# Mutating an antibody against a Bacteroides protein

The starting design is an antibody Fv that sits across strands and adjoining loops of a T9SS type A sorting domain-containing protein from Bacteroides cellulosilyticus. All structures and outcomes here are computed predictions, not measurements.

Target: MYRSIDINKEGNIKIKYELKQNNDISLLLYDLEGRQLFAKSAVSQLSGHYHETIQIEKQSRGKYLLIIIVGDKKYVEKIVKF

Starting design: VH: QVQLQQSGAELVKPGASVKLSCKASGYTFTRFNIYWVKQRPGQGLEWIGEIYPGNGNTNFNEKFKSKATLTVDKSSSTAYMQLSSLTSEDSAVYYCTRMFVQDYWGQGTLVTVSA VL: DIQMTQSPASLSVSVGETVTITCRASENVDDMLAWYQQKQGKSPQLLVYAADLLADGVPSRFSGSGSGTQYSLKINSLQSEDFGSYYCQHSSNTPLTFGGGTKLEIK

Predicted complex (target, then binder):
């Protein structure tokens, strides 16, 4: 799955991804204590290119875990907030 | 603190069914998958399946799809696994677990299938 | 199904040595790879998730590494409490298969 994850200078996570086919998608963000900080899902999202922003400017410096679920397939992105 | 408390050991006959329970506490039950894992004596770990308590959605290892049924009771924060048509191959310890980021495991339920 | 080939199957080492356990996936698991420790008669416990992130409370002598299809768990300065069985598991897709396990015995 093509995807690009970045954190901007405001401390927000920018997510770009491509769906090559219509599919279910979930974006889930966790801290290292297992607390879910963000959740967004869509059923049968059309193929195409998408952008999401997750606001974490109020969260502590440290590591975060972004889970991307496409159908039954899961991808992990590790994010460090300085 | 997060806890998963499993029901007690079961001694059952071939062909019977058994329903195992896993009571969760210390976290928001509807927000995390519950996973079920099988371990036969002296053997490794096998993933049976998962259930998301928020909506009841399940995914199964195909090997167990006709063997196991997963349900939840949101009001009691309890997950259940029913095993049907028991054979000696089903004798094992069965764990419930919340596997993500920080893991929490039940203590395991021993199921013994004996003629 | 993604097959997880874990090696070695067993290992006997002395306290203070460094141990490396490897896990090979039959296809790319995209860092959706965990390591578990199981002591005799106990439930498994997570050591590493997402290939290289330590679970809370896990000593820093444990580390995970790898990407794609090849992953490793390293234990530096082995302690007597580290004996037991170790399992890798992928969670990239269904089913979430485990490796065959590594039994770690301390001389």
């Amino acid at each position: 799955m093509y995807r690009s994850i970045d954190i901007n200078k405001e401390g927000n996570i920018k997510i770009k991804y491509e769906l090559k086919q219509n599919n279910d998608i979930s974006l889930l963000l966790y801290d290292l204590e297992g607390r879910q900080l963000f959740a967004k899902s869509a059923v049968s999202q059309l193929s195409g290119h998408y952008h999401e922003t997750i606001q974490i400017e109020k969260q502590s410096r440290g590591k975060y875990l972004l889970i991307i679920i496409v159908g039954d397939k899961k991808y992990v992105e590790k994010i460090v907030k300085f | 603190q997060v806890q998963l408390q499993q029901s007690g050991a079961e001694l059952v006959k071939p062909g019977a069914s058994v329903k195992l329970s896993c009571k969760a506490s210390g976290y928001t039950f509807t927000r995390f998958n519950i996973y079920w894992v099988k371990q036969r004596p002296g053997q490794g770990l096998e993933w049976i399946g998962e259930i998301y308590p928020g909506n009841g959605n399940t995914n199964f290892n195909e090997k167990f799809k006709s063997k196991a049924t997963l349900t939840v009771d949101k009001s009691s924060s309890t997950a259940y696994m029913q095993l049907s048509s028991l054979t000696s191959e089903d004798s094992a310890v069965y764990y419930c677990t919340r596997m993500f980021v920080q893991d929490y495991w039940g203590q395991g339920t021993l199921v013994t299938v004996s003629a | 199904d993604i097959q997880m080939t874990q090696s070695p199957a067993s290992l006997s080492v002395s306290v203070g040595e460094t141990v490396t356990i490897t896990c090979r996936a039959s296809e790319n698991v995209d860092d959706m790879l965990a390591w578990y420790q199981q002591k005799q008669g106990k439930s498994p416990q997570l050591l590493v998730y997402a290939a290289d992130l330590l679970a809370d409370g896990v000593p820093s002598r444990f580390s995970g590494s790898g990407s794609g299809t090849q992953y490793s768990l390293k234990i530096n300065s082995l302690q007597s409490e580290d004996f037991g069985s170790y399992y890798c598991q992928h969670s990239s897709n269904t089913p979430l298969t485990f490796g065959g396990g590594t039994k770690l015995e301390i001389k």

HC and LC mark the antibody's heavy and light chains, each numbered sequentially. HC Phe100, HC Val101 and LC Tyr49 cover a hydrophobic patch that includes target Tyr30, Leu32, Leu65 and Ile67. LC Asp31 and Asp52 form salt bridges with target Lys78.

## Design 1: HC Leu100 and Tyr101

Problem: What happens with leucine in place of HC Phe100 and tyrosine in place of HC Val101?

Solution: The pair is predicted to be strongly deleterious. The original residues both rest against target Tyr30, but the mutant cannot be placed reliably. Hydrophobic character alone may be insufficient without a matching shape.

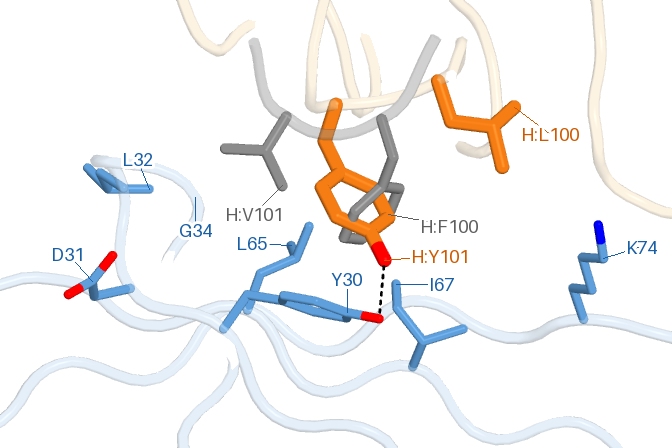
Leucine in place of HC Phe100 and tyrosine in place of HC Val101, with old side chains gray, new ones orange, and target residues, including Tyr30 and Leu65, blue. These views use one predicted model apiece and draw its polar contacts as dashes; the description keeps to bonds found in a majority of the models.

## Design 2: LC Trp30 and Lys53

Problem: What about tryptophan in place of LC Asp30 and lysine in place of LC Leu53?

Solution: A strongly deleterious effect is predicted. The old residues touch target Tyr75 and Lys78 respectively; the new contacts are uncertain. Removing an acid and adding a base plausibly suits this lysine-rich surface poorly.

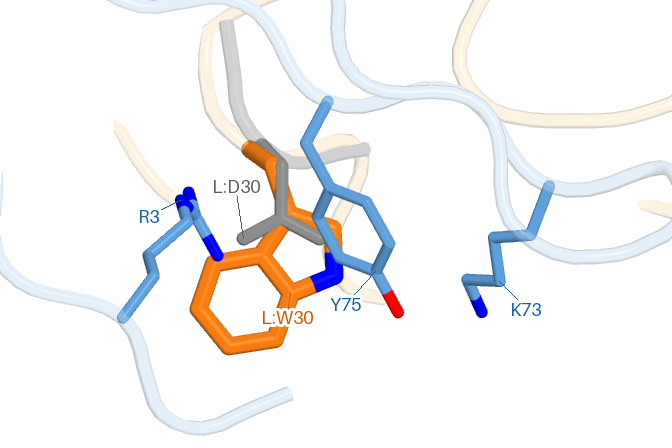
Tryptophan in place of LC Asp30, overlaid on the earlier pose near target Arg3, Lys73 and Tyr75.

## Design 3: HC Asn100 and LC Ile53

Problem: How does asparagine in place of HC Phe100 fare with isoleucine in place of LC Leu53?

Solution: This is predicted to be highly deleterious, and no dependable pose emerges. A small polar amide probably cannot replace a ring against target Tyr30, Leu65 and Ile67, though the LC mutation may contribute.

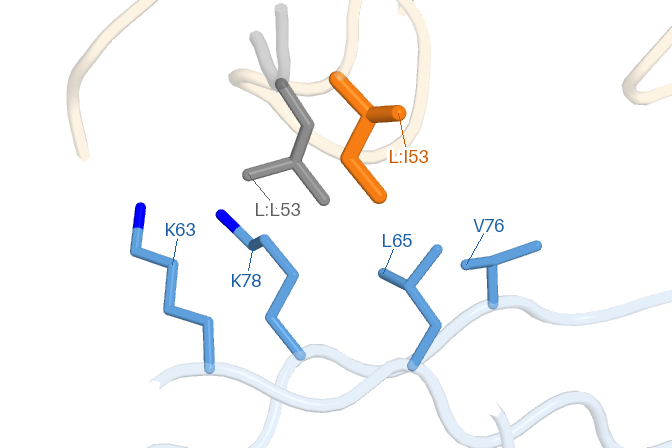
Isoleucine in place of LC Leu53, near target Leu65 and Lys78.

## Design 4: HC Asn31 and LC Arg93

Problem: What follows from asparagine in place of HC Arg31 and arginine in place of LC Asn93?

Solution: The pair is predicted to be beneficial, replacing the start as the best design so far. HC position 31 loses a glancing contact with target Gln36, while LC Arg93 lies against target Asp72, which asparagine only grazes. Charge complementarity may help, but neither mutation is tested alone.

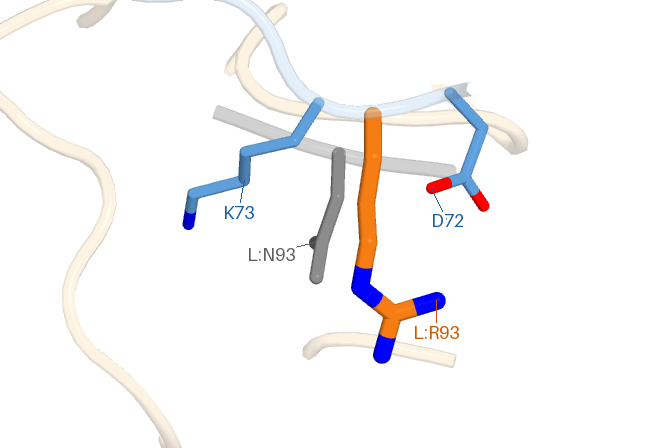
Arginine in place of LC Asn93, near target Asp72 and Lys73.

## Design 5: HC Glu99 and LC Glu30

Problem: What does glutamate do in place of both HC Met99 and LC Asp30?

Solution: The predicted effect is beneficial, and both mutations carry forward. HC Glu99 forms a salt bridge with target Lys74, where methionine makes no lasting contact. LC Glu30 stays against target Tyr75 but bridges to Arg3, whereas the shorter aspartate pairs with Lys73 in design 4. Both acids seem well placed for this basic surface. Elsewhere, HC Asn31 gains contacts with target Tyr30 and Gln36, while LC hydrogen bonds to target Lys73 disappear.

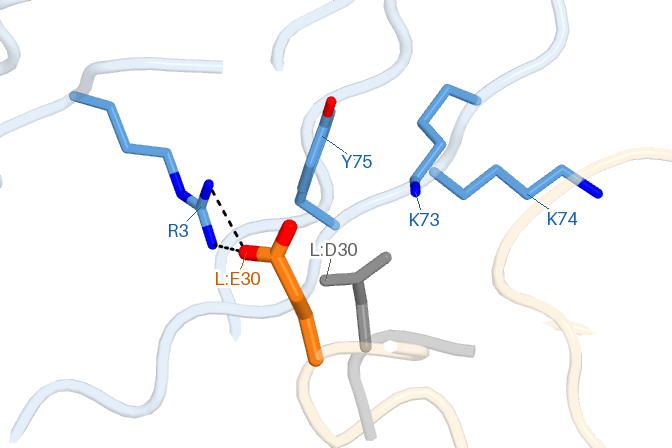
Glutamate in place of LC Asp30, near target Arg3, Lys73 and Tyr75.

## Design 6: HC Met32 and Pro103

Problem: What comes of methionine in place of HC Phe32 and proline in place of HC Asp103?

Solution: Together they are predicted to be beneficial, and both are kept. Methionine covers target Tyr30 and Gly34 as phenylalanine does, and neither residue at HC position 103 steadily touches the target, so their own contacts leave the gain unexplained. It may be indirect: hydrogen bonds appear from HC Asn31 to target Gln36 and from LC Ser92 to target Lys73.

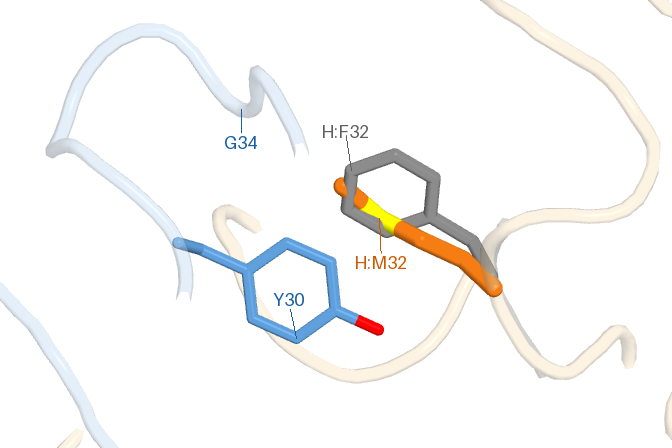
Methionine in place of HC Phe32, near target Tyr30 and Gly34.

## Design 7: HC Asp100 and LC Leu30

Problem: What about aspartate in place of HC Phe100 and leucine in place of LC Glu30?

Solution: Against the best design so far, this is predicted to be strongly deleterious, with an uncertain pose. The ring it removes nestles among target Leu28, Tyr30, Ile67, Ile69 and Lys74, where burying a charge is probably costly. Leucine also cannot form the salt bridge to target Arg3.

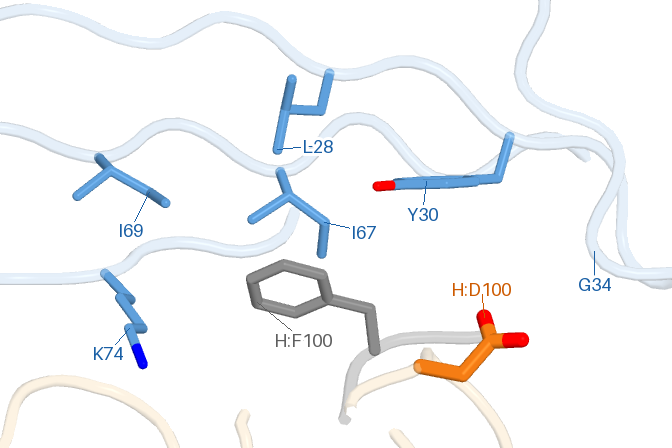
Aspartate in place of HC Phe100, overlaid on the earlier pose near target Leu28, Tyr30 and Ile67.

## Design 8: HC Ile100 and LC Lys49

Problem: How does isoleucine in place of HC Phe100 fare with lysine in place of LC Tyr49?

Solution: The prediction is strongly deleterious. Of the phenylalanine's partners, isoleucine retains only target Ile67. Lysine trades packing against target Leu65 for a hydrogen bond to the Leu32 backbone, and the salt bridge from HC Glu50 to target Lys74 disappears. Thinner coverage of the hydrophobic patch is a likely cause.

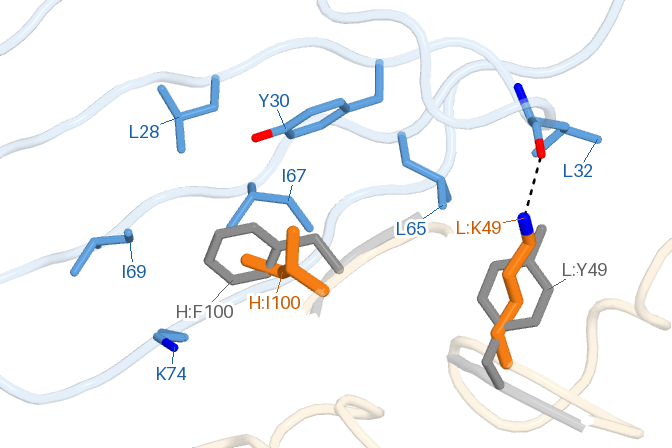
Isoleucine in place of HC Phe100 and lysine in place of LC Tyr49, near target Leu32, Leu65 and Ile67.

## Design 9: HC Ser31 and LC Glu50

Problem: What happens with serine in place of HC Asn31 and glutamate in place of LC Ala50?

Solution: The pair is predicted to be neutral and is not kept. HC position 31 still hydrogen-bonds to target Tyr30 and Gln36, and LC position 50 to target Lys78. These bonds use the antibody's backbone, which may explain the tolerance.

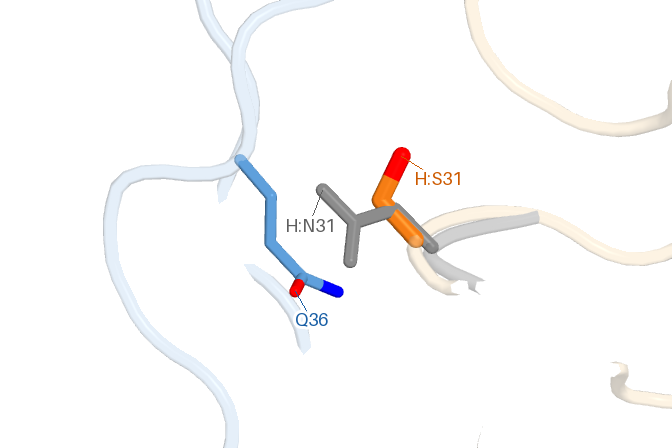
Serine in place of HC Asn31, near target Gln36.

## Design 10: LC Asp49 and Ser52

Problem: What follows from aspartate in place of LC Tyr49 and serine in place of LC Asp52?

Solution: A large deleterious effect is predicted. Aspartate scarcely reaches target Leu65, which tyrosine covers, and serine reduces the salt bridge with target Lys78 to a hydrogen bond. Either loss could matter.

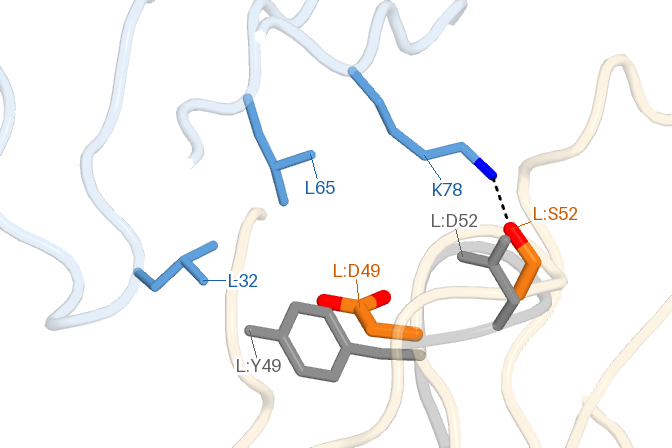
Aspartate in place of LC Tyr49 and serine in place of LC Asp52, near target Leu65 and Lys78.

## Design 11: HC Trp32 and LC Trp30

Problem: What does tryptophan do in place of both HC Met32 and LC Glu30?

Solution: It is predicted to be highly deleterious. HC Trp32 adds contact with target Gln36, while LC Trp30 keeps target Tyr75 but forfeits the Arg3 salt bridge. HC Val101 also leaves target Leu32, suggesting that the bulky rings disturb the fit.

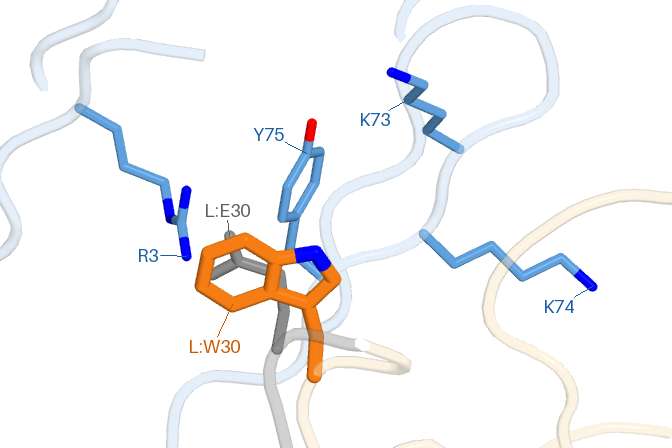
Tryptophan in place of LC Glu30, near target Arg3 and Tyr75.

## Design 12: LC His28 and Leu52

Problem: What comes of histidine in place of LC Asn28 and leucine in place of LC Asp52?

Solution: The predicted effect is deleterious. Histidine preserves the backbone hydrogen bond to target Lys73. Leucine touches target Lys78 but cannot pair with its charge, making the lost salt bridge the likelier cause.

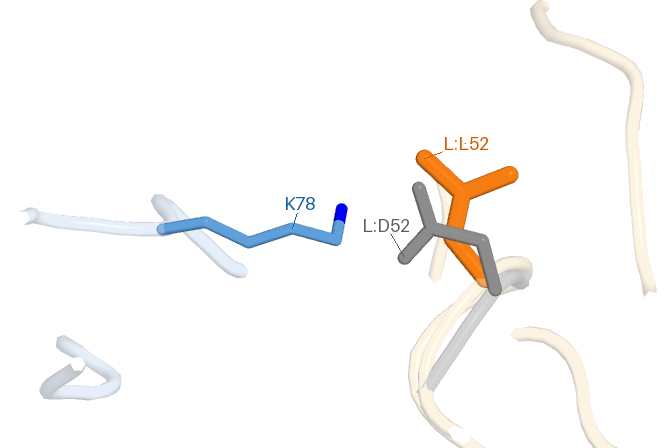
Leucine in place of LC Asp52, near target Lys78.

## Design 13: HC Asp100 and LC Ile30

Problem: How does aspartate in place of HC Phe100 fare with isoleucine in place of LC Glu30?

Solution: This is predicted to be strongly deleterious, with no trustworthy placement. As in design 7, losing both the ring and the acid facing target Arg3 probably accounts for it.

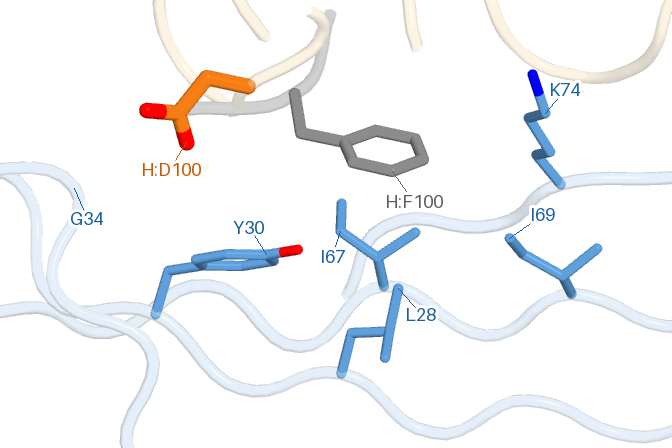
Aspartate in place of HC Phe100, overlaid on the earlier pose near target Tyr30, Ile67 and Ile69.

## Design 14: HC Ala99 and Asp101

Problem: What about alanine in place of HC Glu99 and aspartate in place of HC Val101?

Solution: A strongly deleterious result is predicted, and the pose is unresolved. Alanine cannot bridge to target Lys74, and aspartate presumably fits badly where valine meets target Tyr30, Leu32 and Leu65.

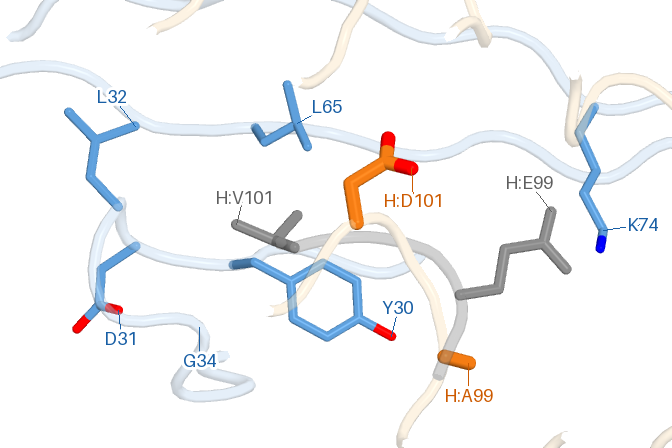
Alanine in place of HC Glu99 and aspartate in place of HC Val101, near target Tyr30, Leu32 and Lys74.

## Design 15: HC Ala99 and LC Leu49

Problem: What if alanine in place of HC Glu99 accompanies leucine in place of LC Tyr49?

Solution: The pair is predicted to be deleterious. Leucine maintains contact with target Leu65, but alanine gives up a salt bridge to target Lys74. New contacts from HC Gln102 to target Leu32 and Glu33 apparently fail to compensate.

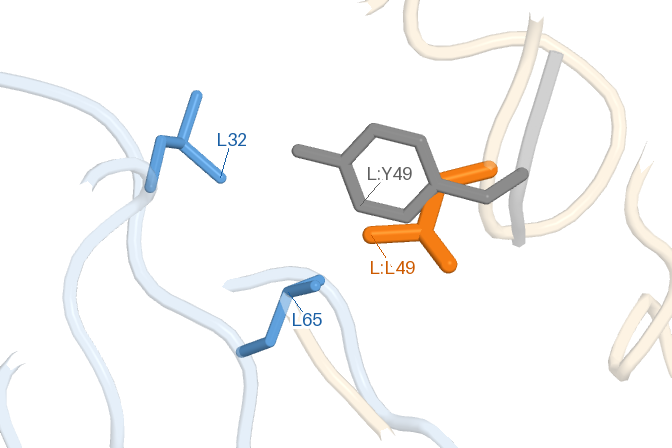
Leucine in place of LC Tyr49, near target Leu32 and Leu65.

## Design 16: HC His32 and LC Trp49

Problem: What happens with histidine in place of HC Met32 and tryptophan in place of LC Tyr49?

Solution: The prediction is deleterious. Histidine adds a hydrogen bond to the target Gly34 backbone, and tryptophan adds contact with target Leu32. However, HC Val101 loses that same leucine, HC Asn31 its bond to target Gln36, and LC Ala50 its contact with target Val76. Local gains may come at the expense of the wider fit.

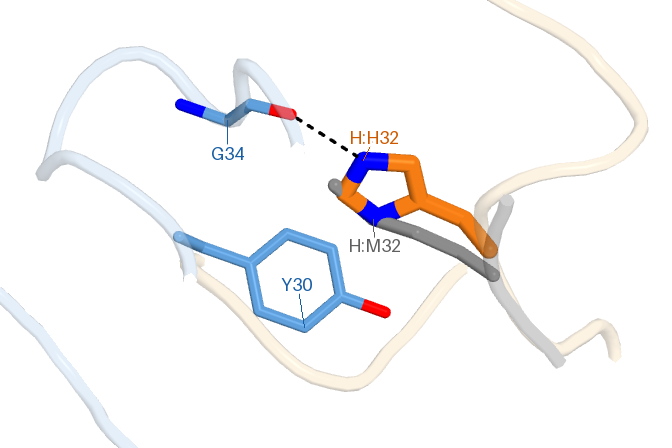
Histidine in place of HC Met32, near target Tyr30 and Gly34.

## What does this target want from a binder?

Design 6 is the best overall, and its mutations together are predicted to be strongly beneficial relative to the start. It carries HC Asn31, Met32, Glu99 and Pro103, with LC Glu30 and Arg93.

Final design: VH: QVQLQQSGAELVKPGASVKLSCKASGYTFTNMNIYWVKQRPGQGLEWIGEIYPGNGNTNFNEKFKSKATLTVDKSSSTAYMQLSSLTSEDSAVYYCTREFVQPYWGQGTLVTVSA VL: DIQMTQSPASLSVSVGETVTITCRASENVEDMLAWYQQKQGKSPQLLVYAADLLADGVPSRFSGSGSGTQYSLKINSLQSEDFGSYYCQHSSRTPLTFGGGTKLEIK

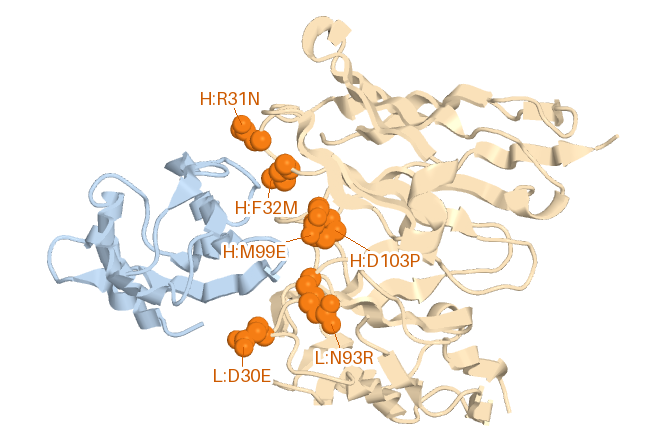
The final complex, with the target pale blue, the antibody pale orange and mutated side chains as orange spheres.

The predictions favor a fitted hydrophobic center: an aromatic ring at HC Phe100, a compact nonpolar side chain at HC Val101, LC Tyr49 against target Leu65, and flexible HC Met32 against target Tyr30. Around it, they favor acids facing bases: HC Glu50 and Glu99 at target Lys74, LC Glu30 at target Arg3, and LC Asp31 and Asp52 at target Lys78. LC Arg93 complements target Asp72, while the backbone contacts at HC position 31 and LC position 50 appear more tolerant of substitution.

They disfavor charged or small polar residues in the center, removal of the salt-bridging acids, and tryptophan at the positions tried. Because the mutations come in pairs, each single-position preference remains an inference.